# Mutating a nanobody against a bacterial DUF3718 domain-containing protein

Target sequence: MKIQHAFAALTLGCLSLGATAAMSPDVENKLIAVCKTGLSDSQVQFLSTMKEHRINETRVFPRLVCNGETFYDFAVSNGSNRTAERIARYLPGKVTIKDLAMNHADEMLYVEFDK

Starting nanobody: QVQLQESGGGLVQAGGSLKLSCTASGLTGRLYEMGWFRQIARKKREFVASIVVASRDTNYLDSVKGRFIISRDDAKNTLYLQMNSLKPEDTAVYYCAAVLVYDYGGILIYLLYWGQGTQVTVSS

Predicted starting complex, target first:
């Protein structure tokens, strides 16, 4: 049933649909590129990727999940320790008084890819 | 001021070899890592290879592994890319990149610098 035939119906959709729409391919590709900077400890690759894709590290790094691991943990598990240290600068500290709710805190950004 | 000067580009037949060089000068911080990127017309720059100066750890784009070899001469602060078994798809402007690290009281700042590029053209 590959029909996603419903397309026609979707094309008329005028109204926006909930905000939790699936991630666009362009955004997904940028996030995969960010994740891949955790595969090696190369600062050349890290810095060039963030500049190329205009990544907002403060918003992305705490929320990014790469192949089931947070971006920080993904970098550590691949031996990318300096990269992990740079990522950690953007993660929330534990001081938190109000961690309260963090309610939905920010939605996490999940991507999967072949290493 | 930091300058990266590439050389060694040119025209070569498919299957041939070419060696690129990049000399770093004017360093205002400690040279941490150097690498090569390439830009095929109308596409974004693509990482090719890099080497960490102190540890000599190298990284390669998968499509060039086994064909390209990155190396450095520490005494000359010169980076090399030996490109073997060249294919028409390797045609691009190749850019040298360097990351310098600056230490301000234990806080490390890494900055990325680029060379001006050298053209490599592989004819079939």
């Amino acid at each position: 049933m590959k029909i996603q035939h419903a397309f026609a119906a979707l094309t008329l959709g005028c109204l926006s649909l909930g905000a939790t729409a699936a991630m666009s391919p362009d955004v997904e590709n940028k996030l995969i590129a960010v994740c891949k900077t955790g595969l090696s400890d190369s600062q050349v690759q890290f810095l060039s990727t963030m500049k190329e894709h205009r990544i907002n590290e403060t918003r992305v790094f705490p929320r990014l999940v790469c192949n089931g691991e947070t971006f920080y943990d993904f970098a550590v598990s691949n031996g990318s320790n300096r990269t992990a240290e740079r990522i950690a600068r953007y993660l929330p500290g534990k001081v938190t008084i109000k961690d309260l709710a963090m309610n939905h805190a920010d939605e996490m950004l999940y991507v999967e890819f072949d290493k | 001021q930091v300058q990266l000067q590439e050389s060694g580009g040119g025209l070569v037949q498919a299957g041939g070899s070419l060696k690129l060089s990049c000399t770093a000068s004017g360093l205002t911080g400690r040279l941490y890592e150097m690498g090569w990127f390439r830009q095929i017309a109308r596409k974004k720059r693509e990482f090719v290879a890099s080497i960490v100066v102190a540890s000599r750890d190298t990284n390669y784009l998968d499509s060039v592994k086994g064909r390209f070899i990155i190396s450095r001469d520490d005494a000359k602060n010169t980076l090399y890319l030996q490109m073997n078994s060249l294919k028409p798809e390797d045609t691009a402007v190749y850019y040298c990149a360097a990351v310098l690290v600056y230490d301000y009281g234990g806080i490390l700042i890494y900055l990325l610098y680029w060379g001006q590029g050298t053209q490599v053209t592989v004819s079939s």

The site on the target comprised a loop (Ser40, Asp41, Ser42), a helical stretch (Gln43, Val44, Gln45, Leu47, Ser48, Glu52, His53) and three helical arginines (Arg82, Arg86, Arg89). Numbering runs sequentially along each chain and follows no antibody scheme.

All structures and binding effects were computed from models, and none was measured. Each design was compared with its parent, the best design up to that point. Mutations always refer to the nanobody.

## Y32W and N59D

Tyr32 in CDR1 lay against target Gln43 and Arg82, while Asn59 in CDR2 grazed target Ser40, Ser42 and Gln45. The pair was predicted to destabilize the complex and was dropped. No reliable pose emerged, so either tryptophan's bulk or aspartate's charge could have been responsible.

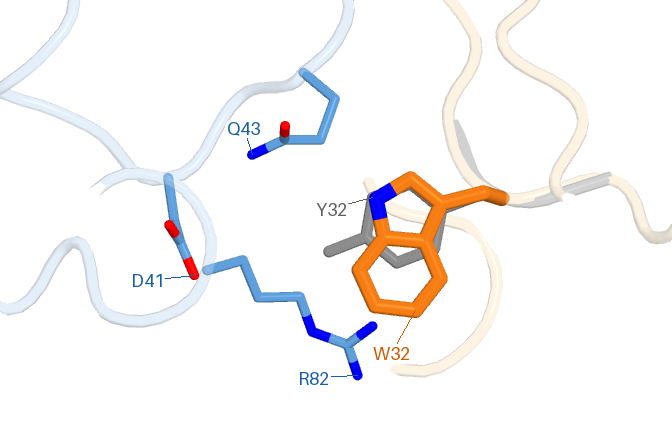
Y32W with target Asp41, Gln43 and Arg82, showing the old side chain in gray, the new in orange and the target's residues in blue. Dashes in these pictures mark polar contacts in a single prediction; the text follows the consensus of the predictions, so the two can differ.

## Y32M

Here Tyr32 alone changed, replacing the ring beside target Gln43 and Arg82 with a flexible chain. Destabilization was predicted, and the parent stayed. The binding geometry was uncertain, but methionine may have lacked the flat surface that tyrosine offered those long polar side chains.

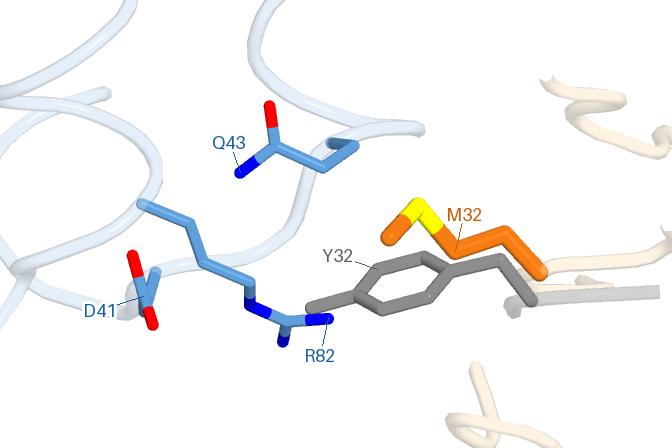
Y32M with target Asp41, Gln43 and Arg82.

## M34Y and V99I

Met34 in CDR1 only brushed target Val44, whereas Val99 in CDR3 nestled against target Gln43, Val44 and Leu47. The mutations were predicted to destabilize the complex and were discarded. The model could not place this nanobody with confidence. Both residues grew, so crowding was plausible at either position.

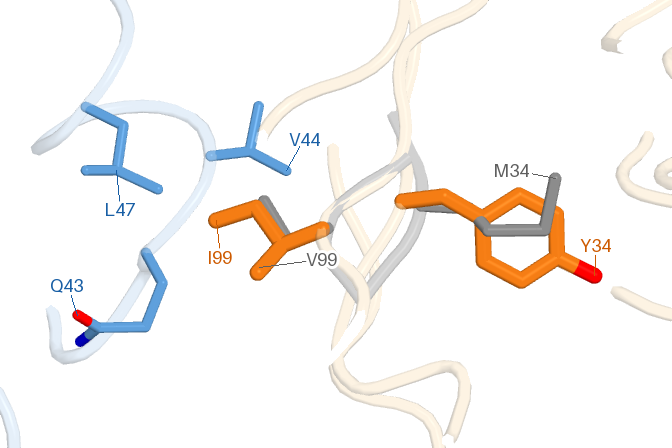
V99I and M34Y with target Gln43, Val44 and Leu47.

## Y110F

Tyr110 in CDR3 rested on target Gln43 and Arg86. Removing its hydroxyl was predicted to stabilize the complex, and this design became the parent. Phe110 kept both contacts and added target Arg82. Aromatic rings pair well with arginine, and in this setting the ring probably found a better fit between the two.

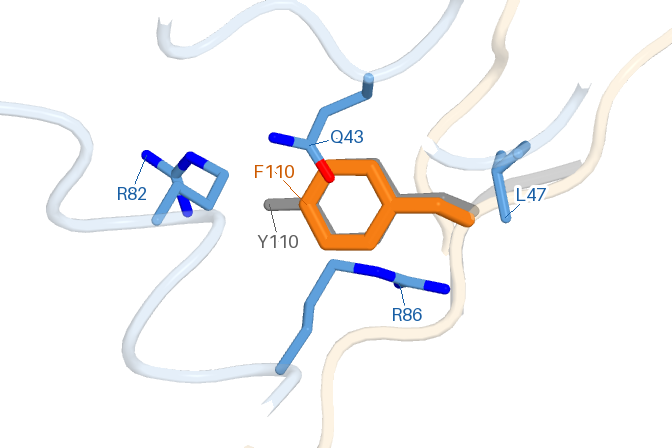
Y110F with target Gln43, Leu47, Arg82 and Arg86.

## E33Y and S50Y

Glu33 in CDR1 hydrogen-bonded to target Ser42 and to the backbone of target Gln43 and Val44. Ser50 in CDR2 lightly touched target Ser42 and Gln45. The prediction was a large destabilization, so neither tyrosine was kept. No trustworthy pose resulted. A carboxylate suits the exposed backbone NH groups where a helix begins, making the loss of Glu33 a likely cause, though bulk at position 50 may also have mattered.

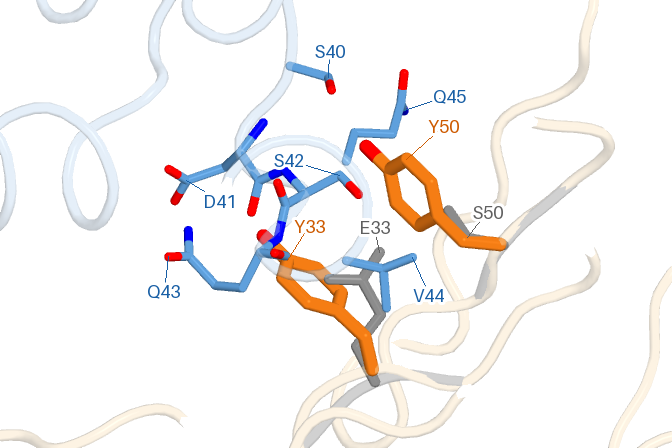
E33Y and S50Y with target residues Ser40 through Gln45.

## L112S

Leu112 in CDR3 covered target Leu47 and Ser48. Serine there was predicted to destabilize the complex, and leucine was retained. The pose became unreliable, probably because a small polar side chain could not replace the leucine-to-leucine hydrophobic contact.

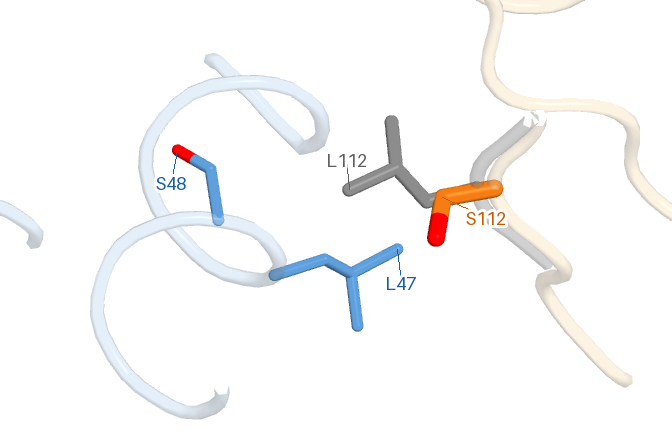
L112S with target Leu47 and Ser48.

## V52L, I107Y, L108S and F110Y

Val52 in CDR2 and Ile107 in CDR3 had no lasting contact with the target. Leu108 hydrogen-bonded through its backbone to target Arg89, and Phe110 met target Gln43, Arg82 and Arg86. This set, predicted to destabilize the complex, was left behind. With four mutations and no dependable pose, the cause could not be assigned.

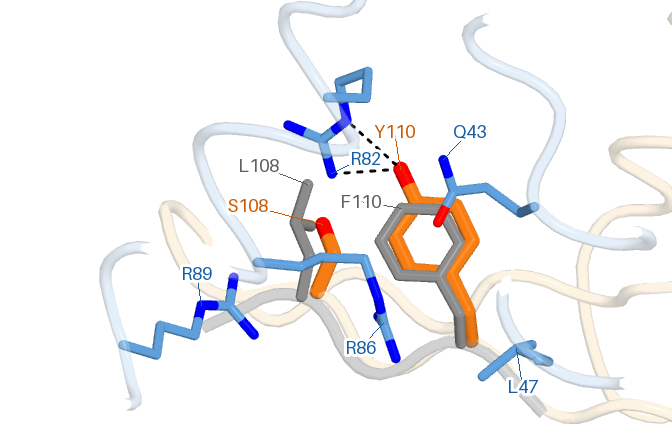
F110Y and L108S with target Gln43, Leu47, Arg82, Arg86 and Arg89.

## R56G

Arg56 in CDR2 made no consistent contact with the target. Predicted stability was essentially unchanged, and the parent stood. Gly56 also stayed clear, suggesting that this side chain contributed little.

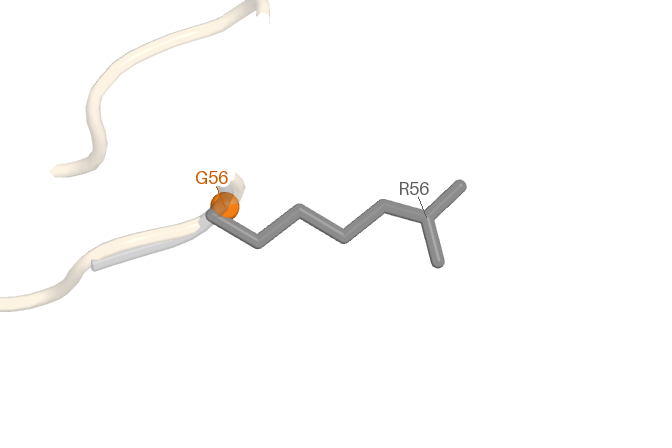
R56G, with no target residue close enough to draw.

## Y32F, N59F, V99F and F110H

In this parent, Tyr32 touched target Gln43 and hydrogen-bonded to target Arg82, while Asn59 skimmed the target's loop and Gln45. Val99 adjoined target Gln43, Val44 and Leu47, and Phe110 contacted target Gln43, Arg82 and Arg86. Together the mutations were predicted to destabilize the complex severely, and none was carried forward. No clear pose formed. A lost hydroxyl, two added bulky rings and a more polar ring at position 110 were all possible causes.

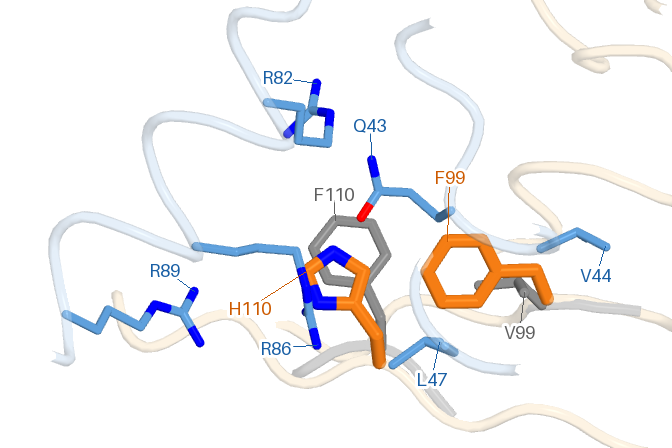
V99F and F110H with target Gln43, Val44, Leu47, Arg82, Arg86 and Arg89.

## S50T, N59S, F110V and L112Y

Ser50 and Asn59 made glancing contacts around target Ser42 and Gln45. Phe110 lay against target Gln43, Arg82 and Arg86, and Leu112 against target Leu47 and Ser48. A large predicted destabilization left the parent in place. The docking was uncertain. Losing the ring at position 110 or enlarging residue 112 may have hurt, but neither was isolated.

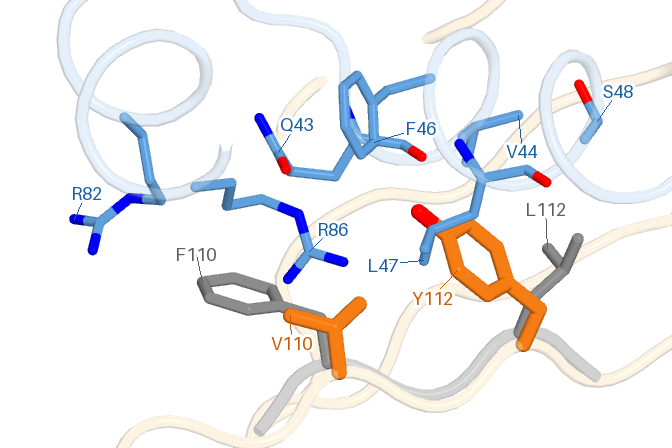
L112Y and F110V with target Gln43, Val44, Leu47, Ser48, Arg82 and Arg86.

## D103Y and I107Y

Neither Asp103 nor Ile107, both in CDR3, engaged the target consistently. The two tyrosines were predicted to stabilize the complex greatly, making this the new parent. Neither formed a steady contact, so the contacts did not explain the gain. The pair may have helped shape CDR3.

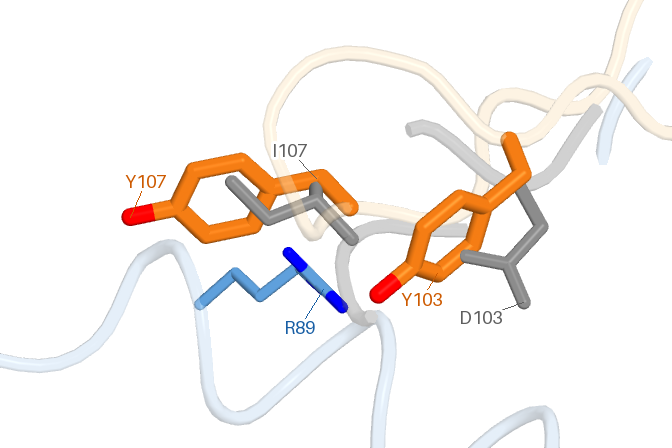
I107Y and D103Y with target Arg89.

## L108Y and L112N

Leu108 now only grazed target Arg89, while Leu112 still covered target Leu47 and Ser48. Strong destabilization was predicted, and both leucines stayed. The pose was unresolved. As with serine, a polar residue at position 112 probably suited target Leu47 poorly, although Tyr108 could have shared the blame.

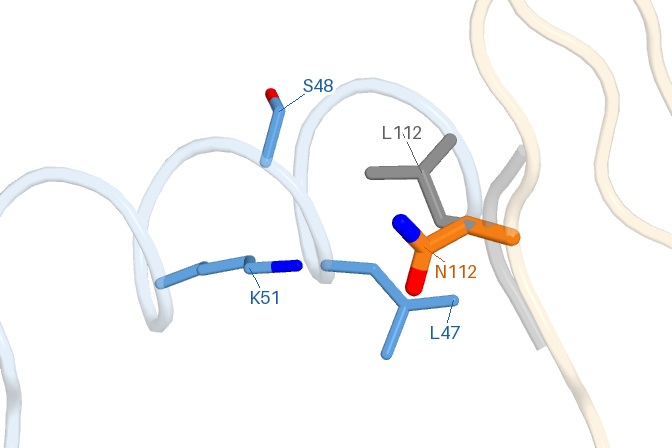
L112N with target Leu47, Ser48 and Lys51.

## G29N, Y32F, A54P and L100A

Of these four residues, only Tyr32 held a steady contact, with target Gln43. The combination was predicted to destabilize the complex sharply and was rejected. No credible pose was found. Replacing glycine and introducing proline both restrict the backbone, so altered loops were as plausible a cause as the missing hydroxyl.

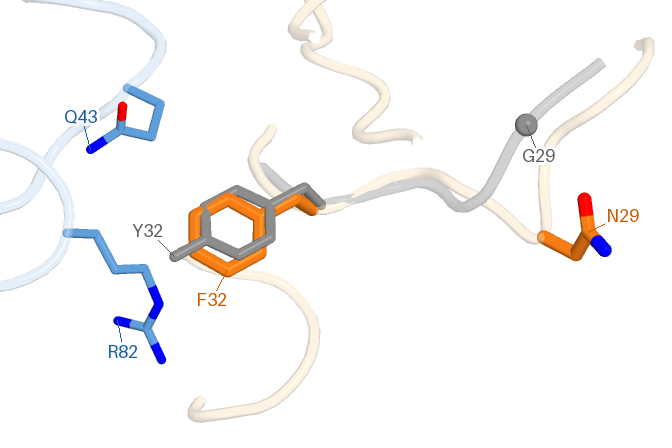
Y32F and G29N with target Gln43 and Arg82.

## S50T

Ser50 made only a faint contact with target Ser42. Adding one methyl group was predicted to destabilize the complex greatly, so serine remained. The model gave no secure pose. Every design that enlarged residue 50 fared badly, suggesting a tight space even though the contact was light.

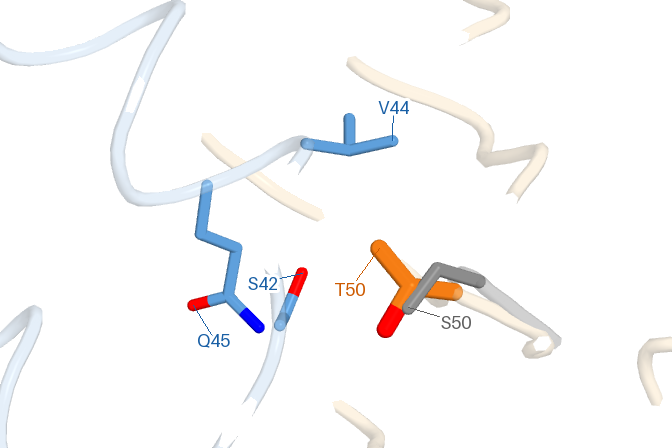
S50T with target Ser42, Val44 and Gln45.

## R30S and L31I

Arg30 and Leu31 in CDR1 had no persistent target contacts. The pair made no appreciable difference to predicted stability and was not adopted. Ser30 and Ile31 likewise stayed off the target, which probably explained the tolerance.

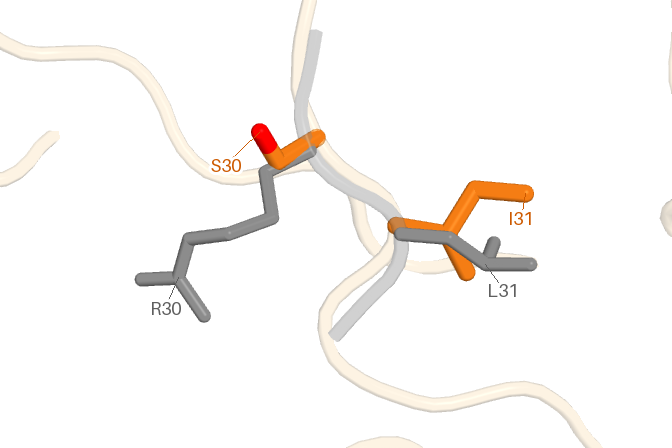
R30S and L31I, with no target residue near enough to draw.

## A54G

Ala54 in CDR2 had no steady partner on the target. With glycine, the complex was predicted to be about as stable as before, and the parent was kept. Gly54 gained no contact, and the methyl group appeared dispensable.

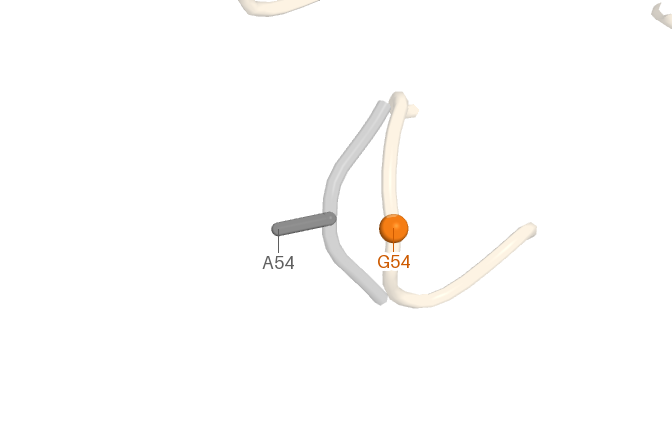
A54G, with no target residue within drawing range.

## L31I, V52I, F110Y and L111K

Leu31, Val52 and Leu111 lacked stable target contacts, while Phe110 rested on target Gln43 and Arg86. These mutations were predicted to stabilize the complex and were kept. Ile52 reached target Asp41, and Tyr110 retained the ring contacts while hydrogen-bonding to target Arg82. The unmutated Tyr32 gained a hydrogen bond to the backbone of target Asp41, whereas Ile31 and Lys111 stayed off the target. The added contacts plausibly helped, but no single mutation could be credited. Because phenylalanine had been favored earlier, the hydroxyl's value at position 110 may have depended on its surroundings.

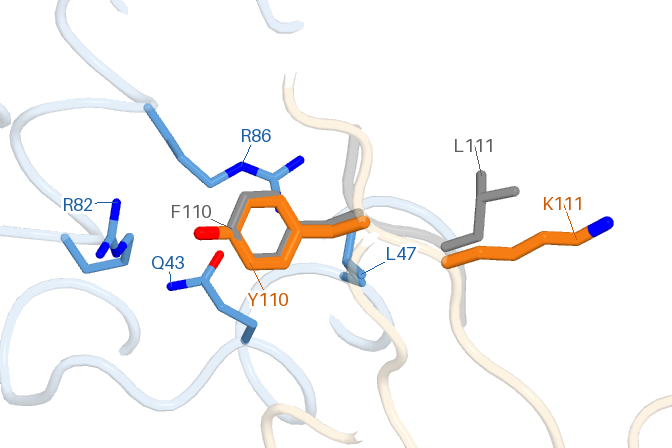
F110Y and L111K with target Gln43, Leu47, Arg82 and Arg86.

## The resulting nanobody

The best design overall: QVQLQESGGGLVQAGGSLKLSCTASGLTGRIYEMGWFRQIARKKREFVASIIVASRDTNYLDSVKGRFIISRDDAKNTLYLQMNSLKPEDTAVYYCAAVLVYYYGGYLIYKLYWGQGTQVTVSS

It differed from the start by L31I, V52I, D103Y, I107Y and L111K, with position 110 back at tyrosine. Its complex was predicted to be far more stable than the starting one, and its interface was modelled with confidence.

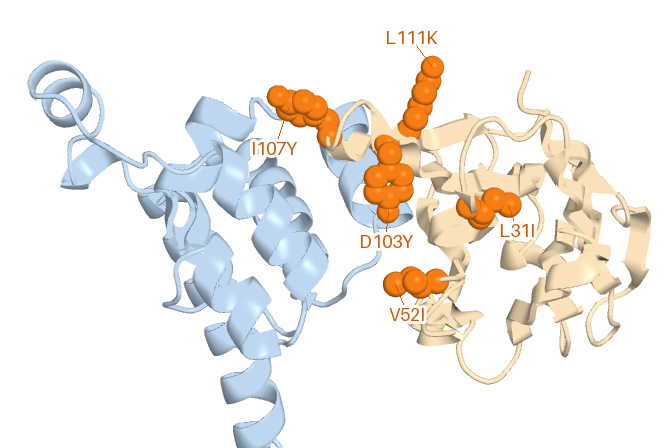
The whole final complex, with the target in pale blue, the binder in pale orange and side chains that differ from the start as orange spheres.

## What this target wants from a binder

The predictions favored Glu33 to hydrogen-bond where the target's helix begins, at Ser42 through Val44, and Tyr32 beside target Asp41 and Gln43. They favored aliphatic side chains, Val99 and Leu112, over target Val44 and Leu47, and phenylalanine or tyrosine at position 110, facing target Gln43, Arg82 and Arg86. Framework residues Phe37, Lys44 and Phe47, never mutated, supplied contacts to target Val44 and Ser48, Glu52, and Gln45, respectively.

Tyr103 and Tyr107 were favored as a pair despite lacking steady contacts, and Ile52 beside target Asp41 as part of a group. Single mutations argued against methionine at position 32, threonine at 50 and serine at 112. Less directly, the predictions from combined mutations discouraged replacing Glu33, enlarging Val99, or putting valine or histidine at position 110.